# Design review of a nanobody against a Xanthomonadales TfoX/Sxy family protein

Target, a TfoX/Sxy family protein from Xanthomonadales: MTQGRASKTNLASEYVAYIADQLSAHREVQVKRFFGGVALLANNIQFAIIMKDTLYFCVHPDNRQHYLDRGMGPFTYQTAKGTVSVQRYYEVPADILEDSEILASWMDIAMVDARQ

Starting nanobody, numbered sequentially along its chain: DVQLVESGGGLVQPGGSLRLSCAASGRTVEEYVMGWFRQAPGKEREFVVAINWEESTQDAVSLEGRFTISRDNAKNTVYLQINSLRPEDTAVYYCASQGPRSLRDVSLPSNWDYWGQGTLVTVSS

Backbone model:
Amino acid sequence: MTQGRASKTNLASEYVAYIADQLSAHREVQVKRFFGGVALLANNIQFAIIMKDTLYFCVHPDNRQHYLDRGMGPFTYQTAKGTVSVQRYYEVPADILEDSEILASWMDIAMVDARQ
Amino acid sequence: DVQLVESGGGLVQPGGSLRLSCAASGRTVEEYVMGWFRQAPGKEREFVVAINWEESTQDAVSLEGRFTISRDNAKNTVYLQINSLRPEDTAVYYCASQGPRSLRDVSLPSNWDYWGQGTLVTVSS
């Protein structure tokens, strides 16, 4: 019974593997460690992060409304002084994850927004 | 407003160890991604290690664990422990901070908001 690297320092959680497979149908995606989660890169651009099995895409303010219309919010974390909101990254809605054409469109936008 | 002041550099022998300090003001080191870069003579500034708000760390793959970041929240200070020093580790070492809106690829110097003045580490050859 092997309890290899996947159970201790897991870059390849089932959720991460699922998301990487979904996006790779559209563009080649690299998965790299990013602190307690992973970053997703395409063409060497970090356009997304996955933290605690939740996918976030890079979002420029001009494109933020797509996420807000679906009730999505930014990545947040807690500190001793309160909640910090990272407006650069918004949660990708679950229904988008299930629609490969829309997901691909949002991924392309996120890649553009990540450069900014 | 934000200041990062490195210290602890100096001349060391190959195989030795050194601990650098980065005293911060204007930012609480617990709340931000903090990191270390280095710049060897004639080279571009390169990423070494970073630590986030929950003490998760990320290091440059090429440095393979010889560099360890830690922090002391009470002293508002970040540390870089350098082990098994080699002549190619000779560089100016810089402390840096990302803002809360920045949470970007740590490997790129342009993704960091504030920088210290640097501290020189020289490893005799």
């Amino acid at each position: 019974m092997t309890q290899g690297r996947a159970s201790k320092t897991n870059l390849a959680s089932e959720y991460v593997a699922y998301i990487a497979d979904q996006l790779s149908a559209h563009r080649e995606v690299q998965v790299k460690r990013f602190f307690g989660g992973v970053a997703l890169l395409a063409n060497n651009i970090q356009f997304a992060i996955i933290m605690k099995d939740t996918l976030y895409f890079c979002v420029h303010p001009d494109n933020r409304q797509h996420y807000l219309d679906r009730g999505m919010g930014p990545f947040t974390y807690q500190t001793a002084k309160g909640t910090v909101s990272v407006q650069r990254y918004y949660e990708v809605p679950a229904d988008i994850l299930e629609d490969s054409e829309i997901l691909a469109s949002w991924m392309d936008i996120a890649m553009v927004d990540a450069r900014q | 407003d934000v200041q990062l002041v490195e210290s602890g550099g100096g001349l060391v022998q190959p195989g030795g160890s050194l601990r650098l300090s980065c005293a911060a003001s204007g930012r609480t080191v617990e709340e931000y991604v903090m990191g270390w870069f280095r710049q060897a003579p004639g080279k571009e500034r390169e990423f070494v290690v970073a630590i986030n708000w929950e003490e998760s760390t990320q290091d440059a793959v090429s440095l393979e664990g010889r560099f360890t970041i830690s922090r002391d929240n009470a002293k508002n200070t970040v540390y870089l422990q350098i082990n098994s020093l080699r002549p190619e580790d000779t560089a100016v070492y810089y402390c840096a901070s990302q803002g809360p809106r920045s949470l970007r690829d740590v490997s790129l110097p342009s993704n960091w908001d504030y920088w210290g003045q640097g501290t020189l580490v020289t490893v005799s050859s």

All structures and effects on binding were computed, and none was measured experimentally.

## Asparagine in place of Gln58, aspartate in place of Ser107

With asparagine in place of the binder's Gln58 and aspartate in place of its Ser107, predicted binding improved. In CDR2, the shorter amide kept its hydrogen bonds to the target backbone at Arg33 and Phe35. In CDR3, Ser107 had lacked a steady partner, whereas Asp107 formed a salt bridge with target Lys32, as did binder Asp105. Charge pairing plausibly helped, though neither replacement was tried alone. Both were carried forward.

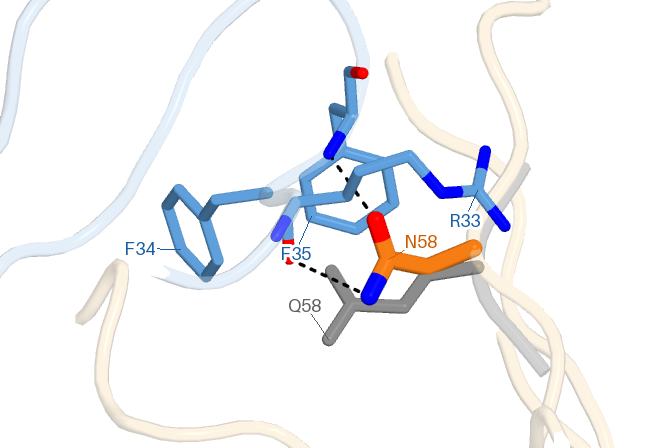
Gln58 (gray) and its asparagine replacement (orange) beside target Arg33, Phe34 and Phe35 (blue). Each close-up shows one of several predicted models, with close polar atoms joined by dashes; the discussion ignores those that don't recur across predictions.

## Glutamine in place of Thr57, asparagine in place of Asp105

Putting glutamine in place of Thr57 and asparagine in place of Asp105 loosened the binder's modeled grip. Position 57 in CDR2 only grazed the target either way. Asn105 still lay against target Gln46 but reduced the salt bridge with target Lys32 to a hydrogen bond, possibly giving up attraction with nothing in return. Neither replacement was kept.

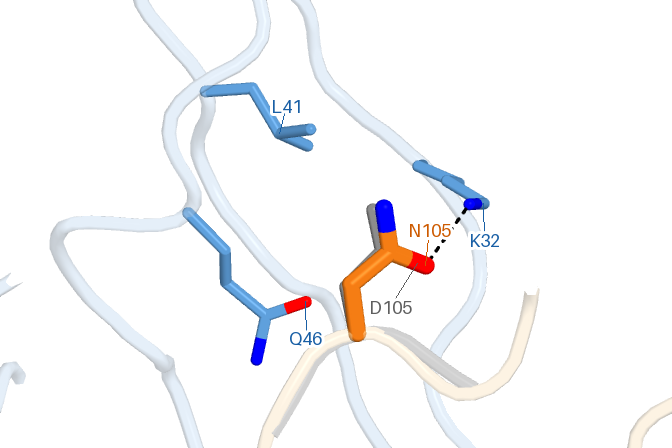
Asparagine in place of Asp105, beside target Lys32, Leu41 and Gln46.

## Phenylalanine in place of Asp105

Phenylalanine in place of Asp105 would probably improve binding, according to the prediction. It too gave up the salt bridge, but it rested against target Lys32, Leu41 and Gln46, and its backbone hydrogen-bonded to that glutamine. The broader nonpolar packing apparently outweighed both the missing charge and the contacts that binder Arg104 lost with target Arg88 and Gln116. Phe105 was retained.

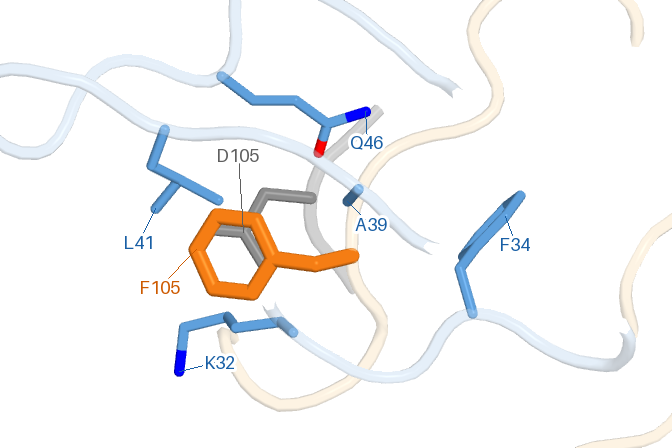
Phenylalanine in place of Asp105, beside target Lys32, Leu41 and Gln46.

## Tyrosine in place of Arg101, leucine in place of Arg104

Once CDR3 had tyrosine in place of Arg101 and leucine in place of Arg104, the computed interaction roughly matched that of the best design so far. Position 101 still only brushed the target around Arg88, and leucine took over arginine's packing against target Gln46. Neither positive charge appeared essential, but the candidate was not adopted.

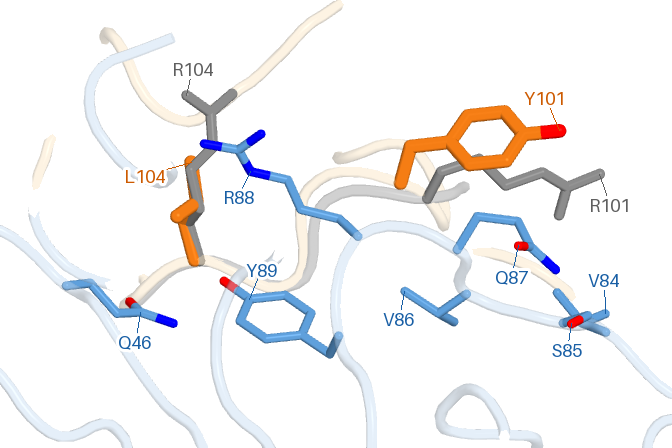
Tyrosine in place of Arg101 and leucine in place of Arg104, near target Gln46, Val86 and Arg88.

## Isoleucine in place of Trp53

With isoleucine in place of Trp53, predicted binding strength was far lower than for the best design so far. This CDR2 tryptophan had lain against target Phe75 and Tyr77, an aromatic surface that a smaller, branched side chain probably could not cover. The candidate could not be placed reliably on the target, so its contacts were unknown. Trp53 stayed.

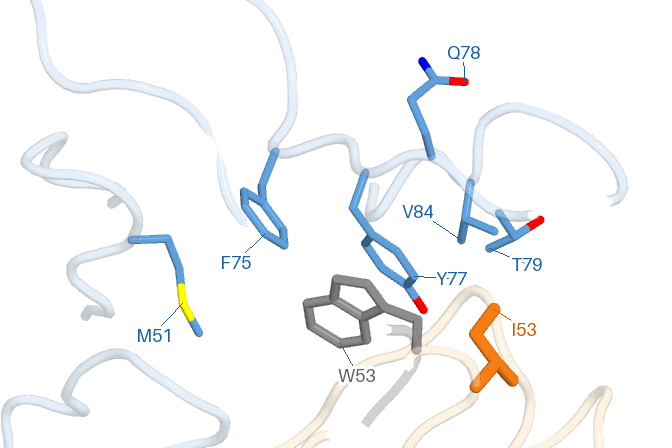
Isoleucine in place of Trp53, with target Met51, Phe75 and Tyr77.

## Glycine in place of Tyr32, isoleucine in place of Val33

As for glycine in place of Tyr32 and isoleucine in place of Val33, both in CDR1, modeled binding improved. Tyrosine had made no lasting contact, whereas the backbones of binder Gly32 and Pro100 now hydrogen-bonded to target Tyr77, taking over from binder Glu31. The larger Ile33 reached target Phe34 as well as Phe35, although binder Thr28 lost its hydrogen bond to target Lys81. Backbone freedom, fuller packing or both may have helped, and the pair was carried forward.

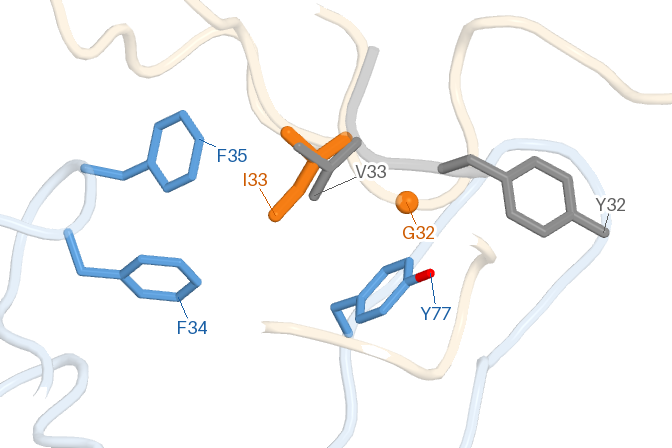
Glycine in place of Tyr32 and isoleucine in place of Val33, beside target Phe34, Phe35 and Tyr77.

## Tyrosine in place of Asn58, alanine in place of Leu103

Introducing tyrosine in place of Asn58 and alanine in place of Leu103 greatly loosened the predicted grip. Tyr58 lost the amide's hydrogen bonds to the target backbone and its contact with target Phe34. In CDR3, Ala103 touched target Phe34 and Tyr89 but fell short of Phe75 and Val86, probably leaving a hydrophobic patch underfilled. Either replacement could have contributed, and both were dropped.

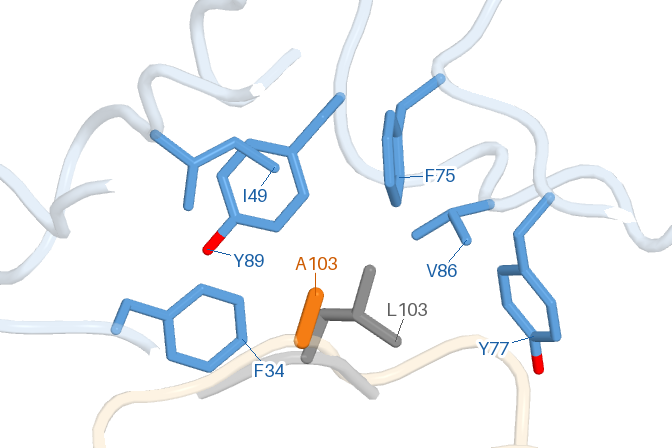
Alanine in place of Leu103, among target Phe34, Phe75, Val86 and Tyr89.

## Isoleucine in place of Asn52

Isoleucine in place of Asn52 would be expected to compromise binding. Either residue lay against target Phe35, but with isoleucine the CDR2 neighbors Ser56 and Asn58 lost their packing against target Phe35 and Phe34, respectively. The branched side chain may have disturbed the loop's shape. Asn52 remained.

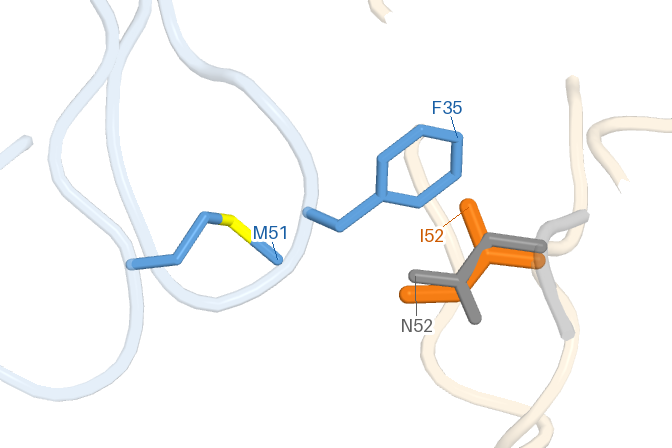
Isoleucine in place of Asn52, beside target Phe35 and Met51.

## Leucine in place of Asn58

Once leucine stood in place of Asn58, the modeled interaction was about as strong as before. Leucine lay against target Arg33 and Phe35 without bonding to their backbone or reaching Phe34. Those contacts thus seemed dispensable, suggesting that the earlier paired setback came from alanine at 103 or tyrosine's bulk at 58. Asn58 was kept.

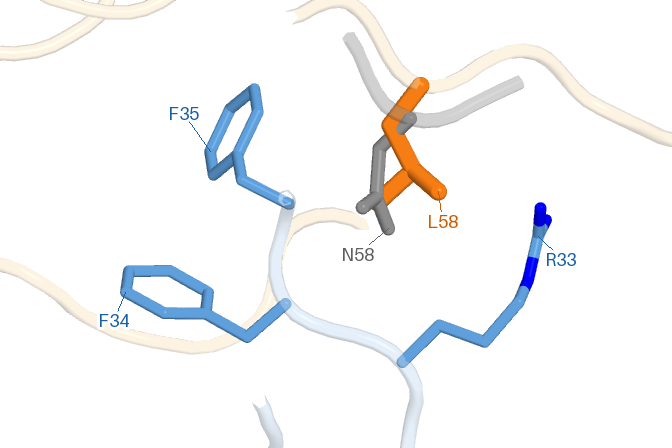
Leucine in place of Asn58, beside target Arg33, Phe34 and Phe35.

## Valine in place of Pro100

With valine in place of Pro100, computed binding strength seemed level with the best design so far. The hydrogen bond to target Tyr77 survived, presumably because it came from the CDR3 backbone. Binder Leu103 gained contact with target Ile49 but lost its bond to target Tyr89. Proline stayed.

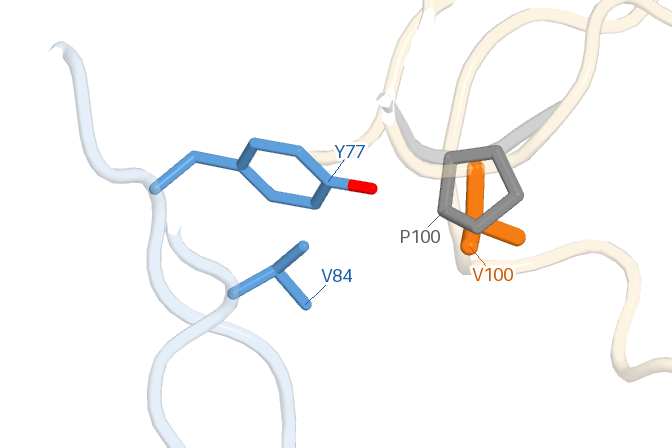
Valine in place of Pro100, beside target Tyr77 and Val84.

## Glutamine in place of Gly32, glutamate in place of Asp59

With glutamine in place of Gly32 and glutamate in place of Asp59, predicted binding was essentially unaffected. Target Tyr77 lost its bonds to binder positions 32 and 100 but regained the one to Glu31, perhaps in compensation. In CDR2, position 59 gave up a backbone hydrogen bond to target Arg33. Glycine therefore did not appear essential, though neither replacement was adopted.

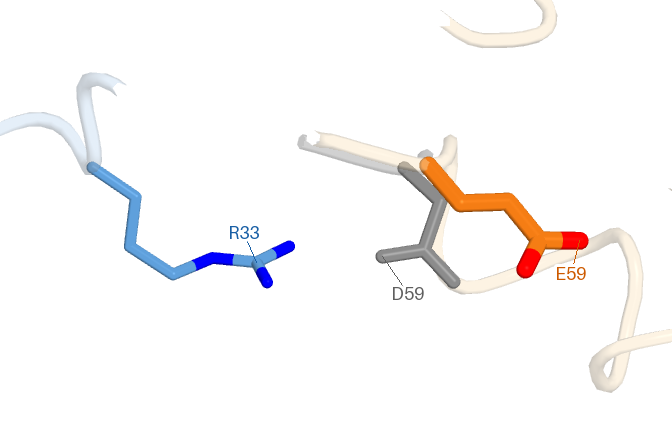
Glutamate in place of Asp59, beside target Arg33.

## Aspartates in place of Ile51 and Ser102

Grafting in aspartates in place of Ile51 and Ser102 sharply weakened the modeled grip. Asp102 in CDR3 met target Arg88, where serine had only skimmed target Tyr89. Position 51 remained marginal to the interface, yet its CDR2 neighbors shifted: Ser56 left target Phe35, and Asn58 lost its bond to target Arg33. A charge at a normally inward-facing position may have unsettled that loop, but its effect was not isolated. Both were discarded.

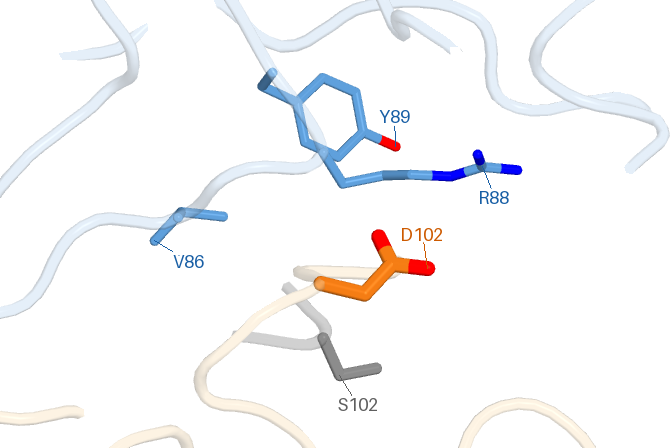
Aspartate in place of Ser102, beside target Val86, Arg88 and Tyr89.

## Valine in place of Ile51

Valine in place of Ile51 would be expected to leave binding about the same. Both side chains only grazed target Phe35, and valine, also branched and nonpolar, probably supported the loop similarly. Ile51 was retained.

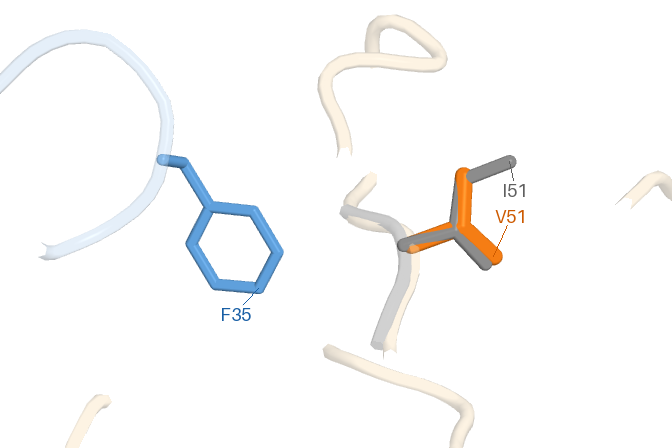
Valine in place of Ile51, near target Phe35.

## Phenylalanine in place of Arg101

Once phenylalanine was in place of Arg101, the predicted interaction held roughly steady. Packing moved from target Val86 to Val84, apparently an even trade along the same strand. The replacement was not carried forward.

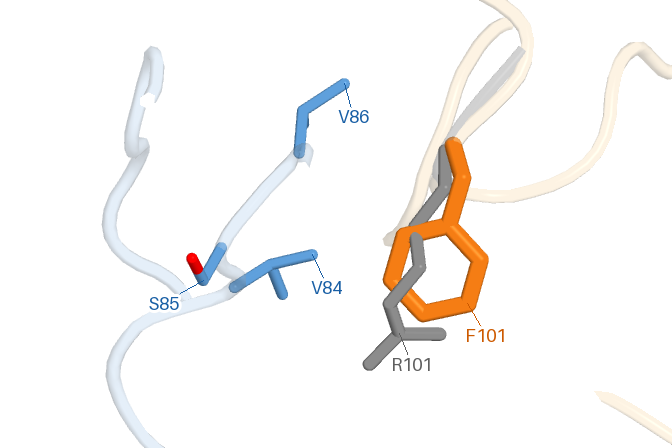
Phenylalanine in place of Arg101, beside target Val84, Ser85 and Val86.

## Glutamine in place of Leu103, leucine in place of Phe105

For glutamine in place of Leu103 with leucine in place of Phe105, computed binding strength fell far below the best design so far. Gln103 lost target Phe75 and brought a polar amide into largely nonpolar surroundings. Leu105 kept the ring's partners and added target Ala39, but binder Asp107 lost its salt bridge to target Lys32. The buried amide and broken charge pair were both plausible causes, and the candidate was set aside.

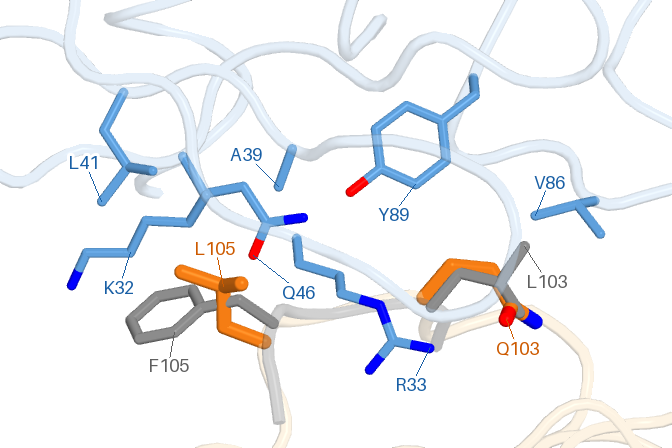
Glutamine in place of Leu103 and leucine in place of Phe105, near target Lys32, Leu41, Gln46 and Tyr89.

## Phenylalanine in place of Gly32, glycine in place of Phe105

With phenylalanine in place of Gly32 and glycine in place of Phe105, predicted binding suffered greatly. Gly105 gave up the packing against target Lys32, Leu41 and Gln46, while Phe32 found no stable partner and lost the backbone bond to target Tyr77. Losing that bond had been tolerated before, so the missing ring at 105 was the likelier cause, although bulk at 32 could also have mattered. Neither was kept.

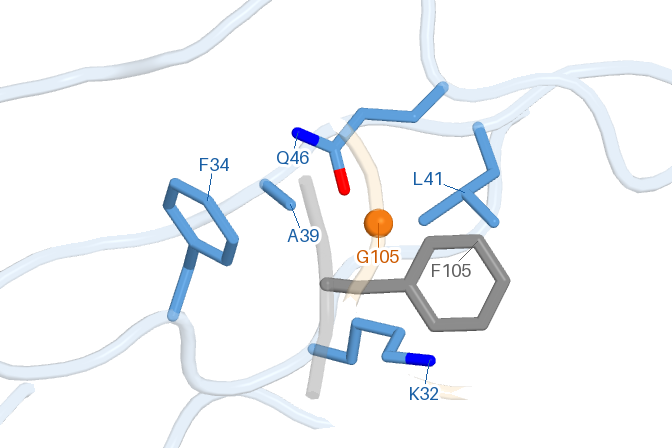
Glycine in place of Phe105, beside target Lys32, Leu41 and Gln46.

## The final design and what the target favored

The best design overall carried Gly32, Ile33, Asn58, Phe105 and Asp107. It was predicted to bind far better than the starting nanobody, with a confidently modeled interface.

Final sequence: DVQLVESGGGLVQPGGSLRLSCAASGRTVEEGIMGWFRQAPGKEREFVVAINWEESTNDAVSLEGRFTISRDNAKNTVYLQINSLRPEDTAVYYCASQGPRSLRFVDLPSNWDYWGQGTLVTVSS

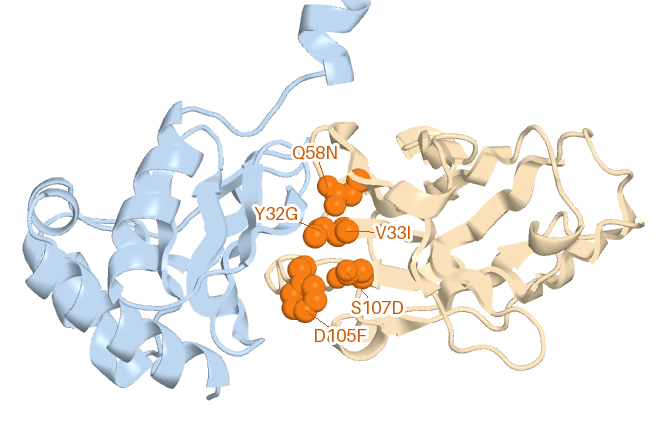
The final complex, with the target pale blue, the binder pale orange and side chains that differ from the start as orange spheres.

The predictions favored nonpolar coverage of the target's aromatic and aliphatic surfaces. That meant a large aromatic at binder position 53 against target Phe75 and Tyr77, leucine at 103 against target Phe34, Phe75 and Val86, and phenylalanine at 105 against target Lys32, Leu41 and Gln46. Around target Phe35, they preferred asparagine to isoleucine at binder position 52. Isoleucine at 33 and an aspartate at 107 facing target Lys32 also looked useful, although their support, like that for Leu103, came only from paired replacements.

Binder positions 58, 59, 100, 101 and 104 tolerated some variation without predicted gain, as did 32 with glutamine and 51 with valine. The predictions argued against shrinking Trp53 and, less directly, against a small or polar residue at 103, removing the ring at 105, or placing acids at 51 and 102 together.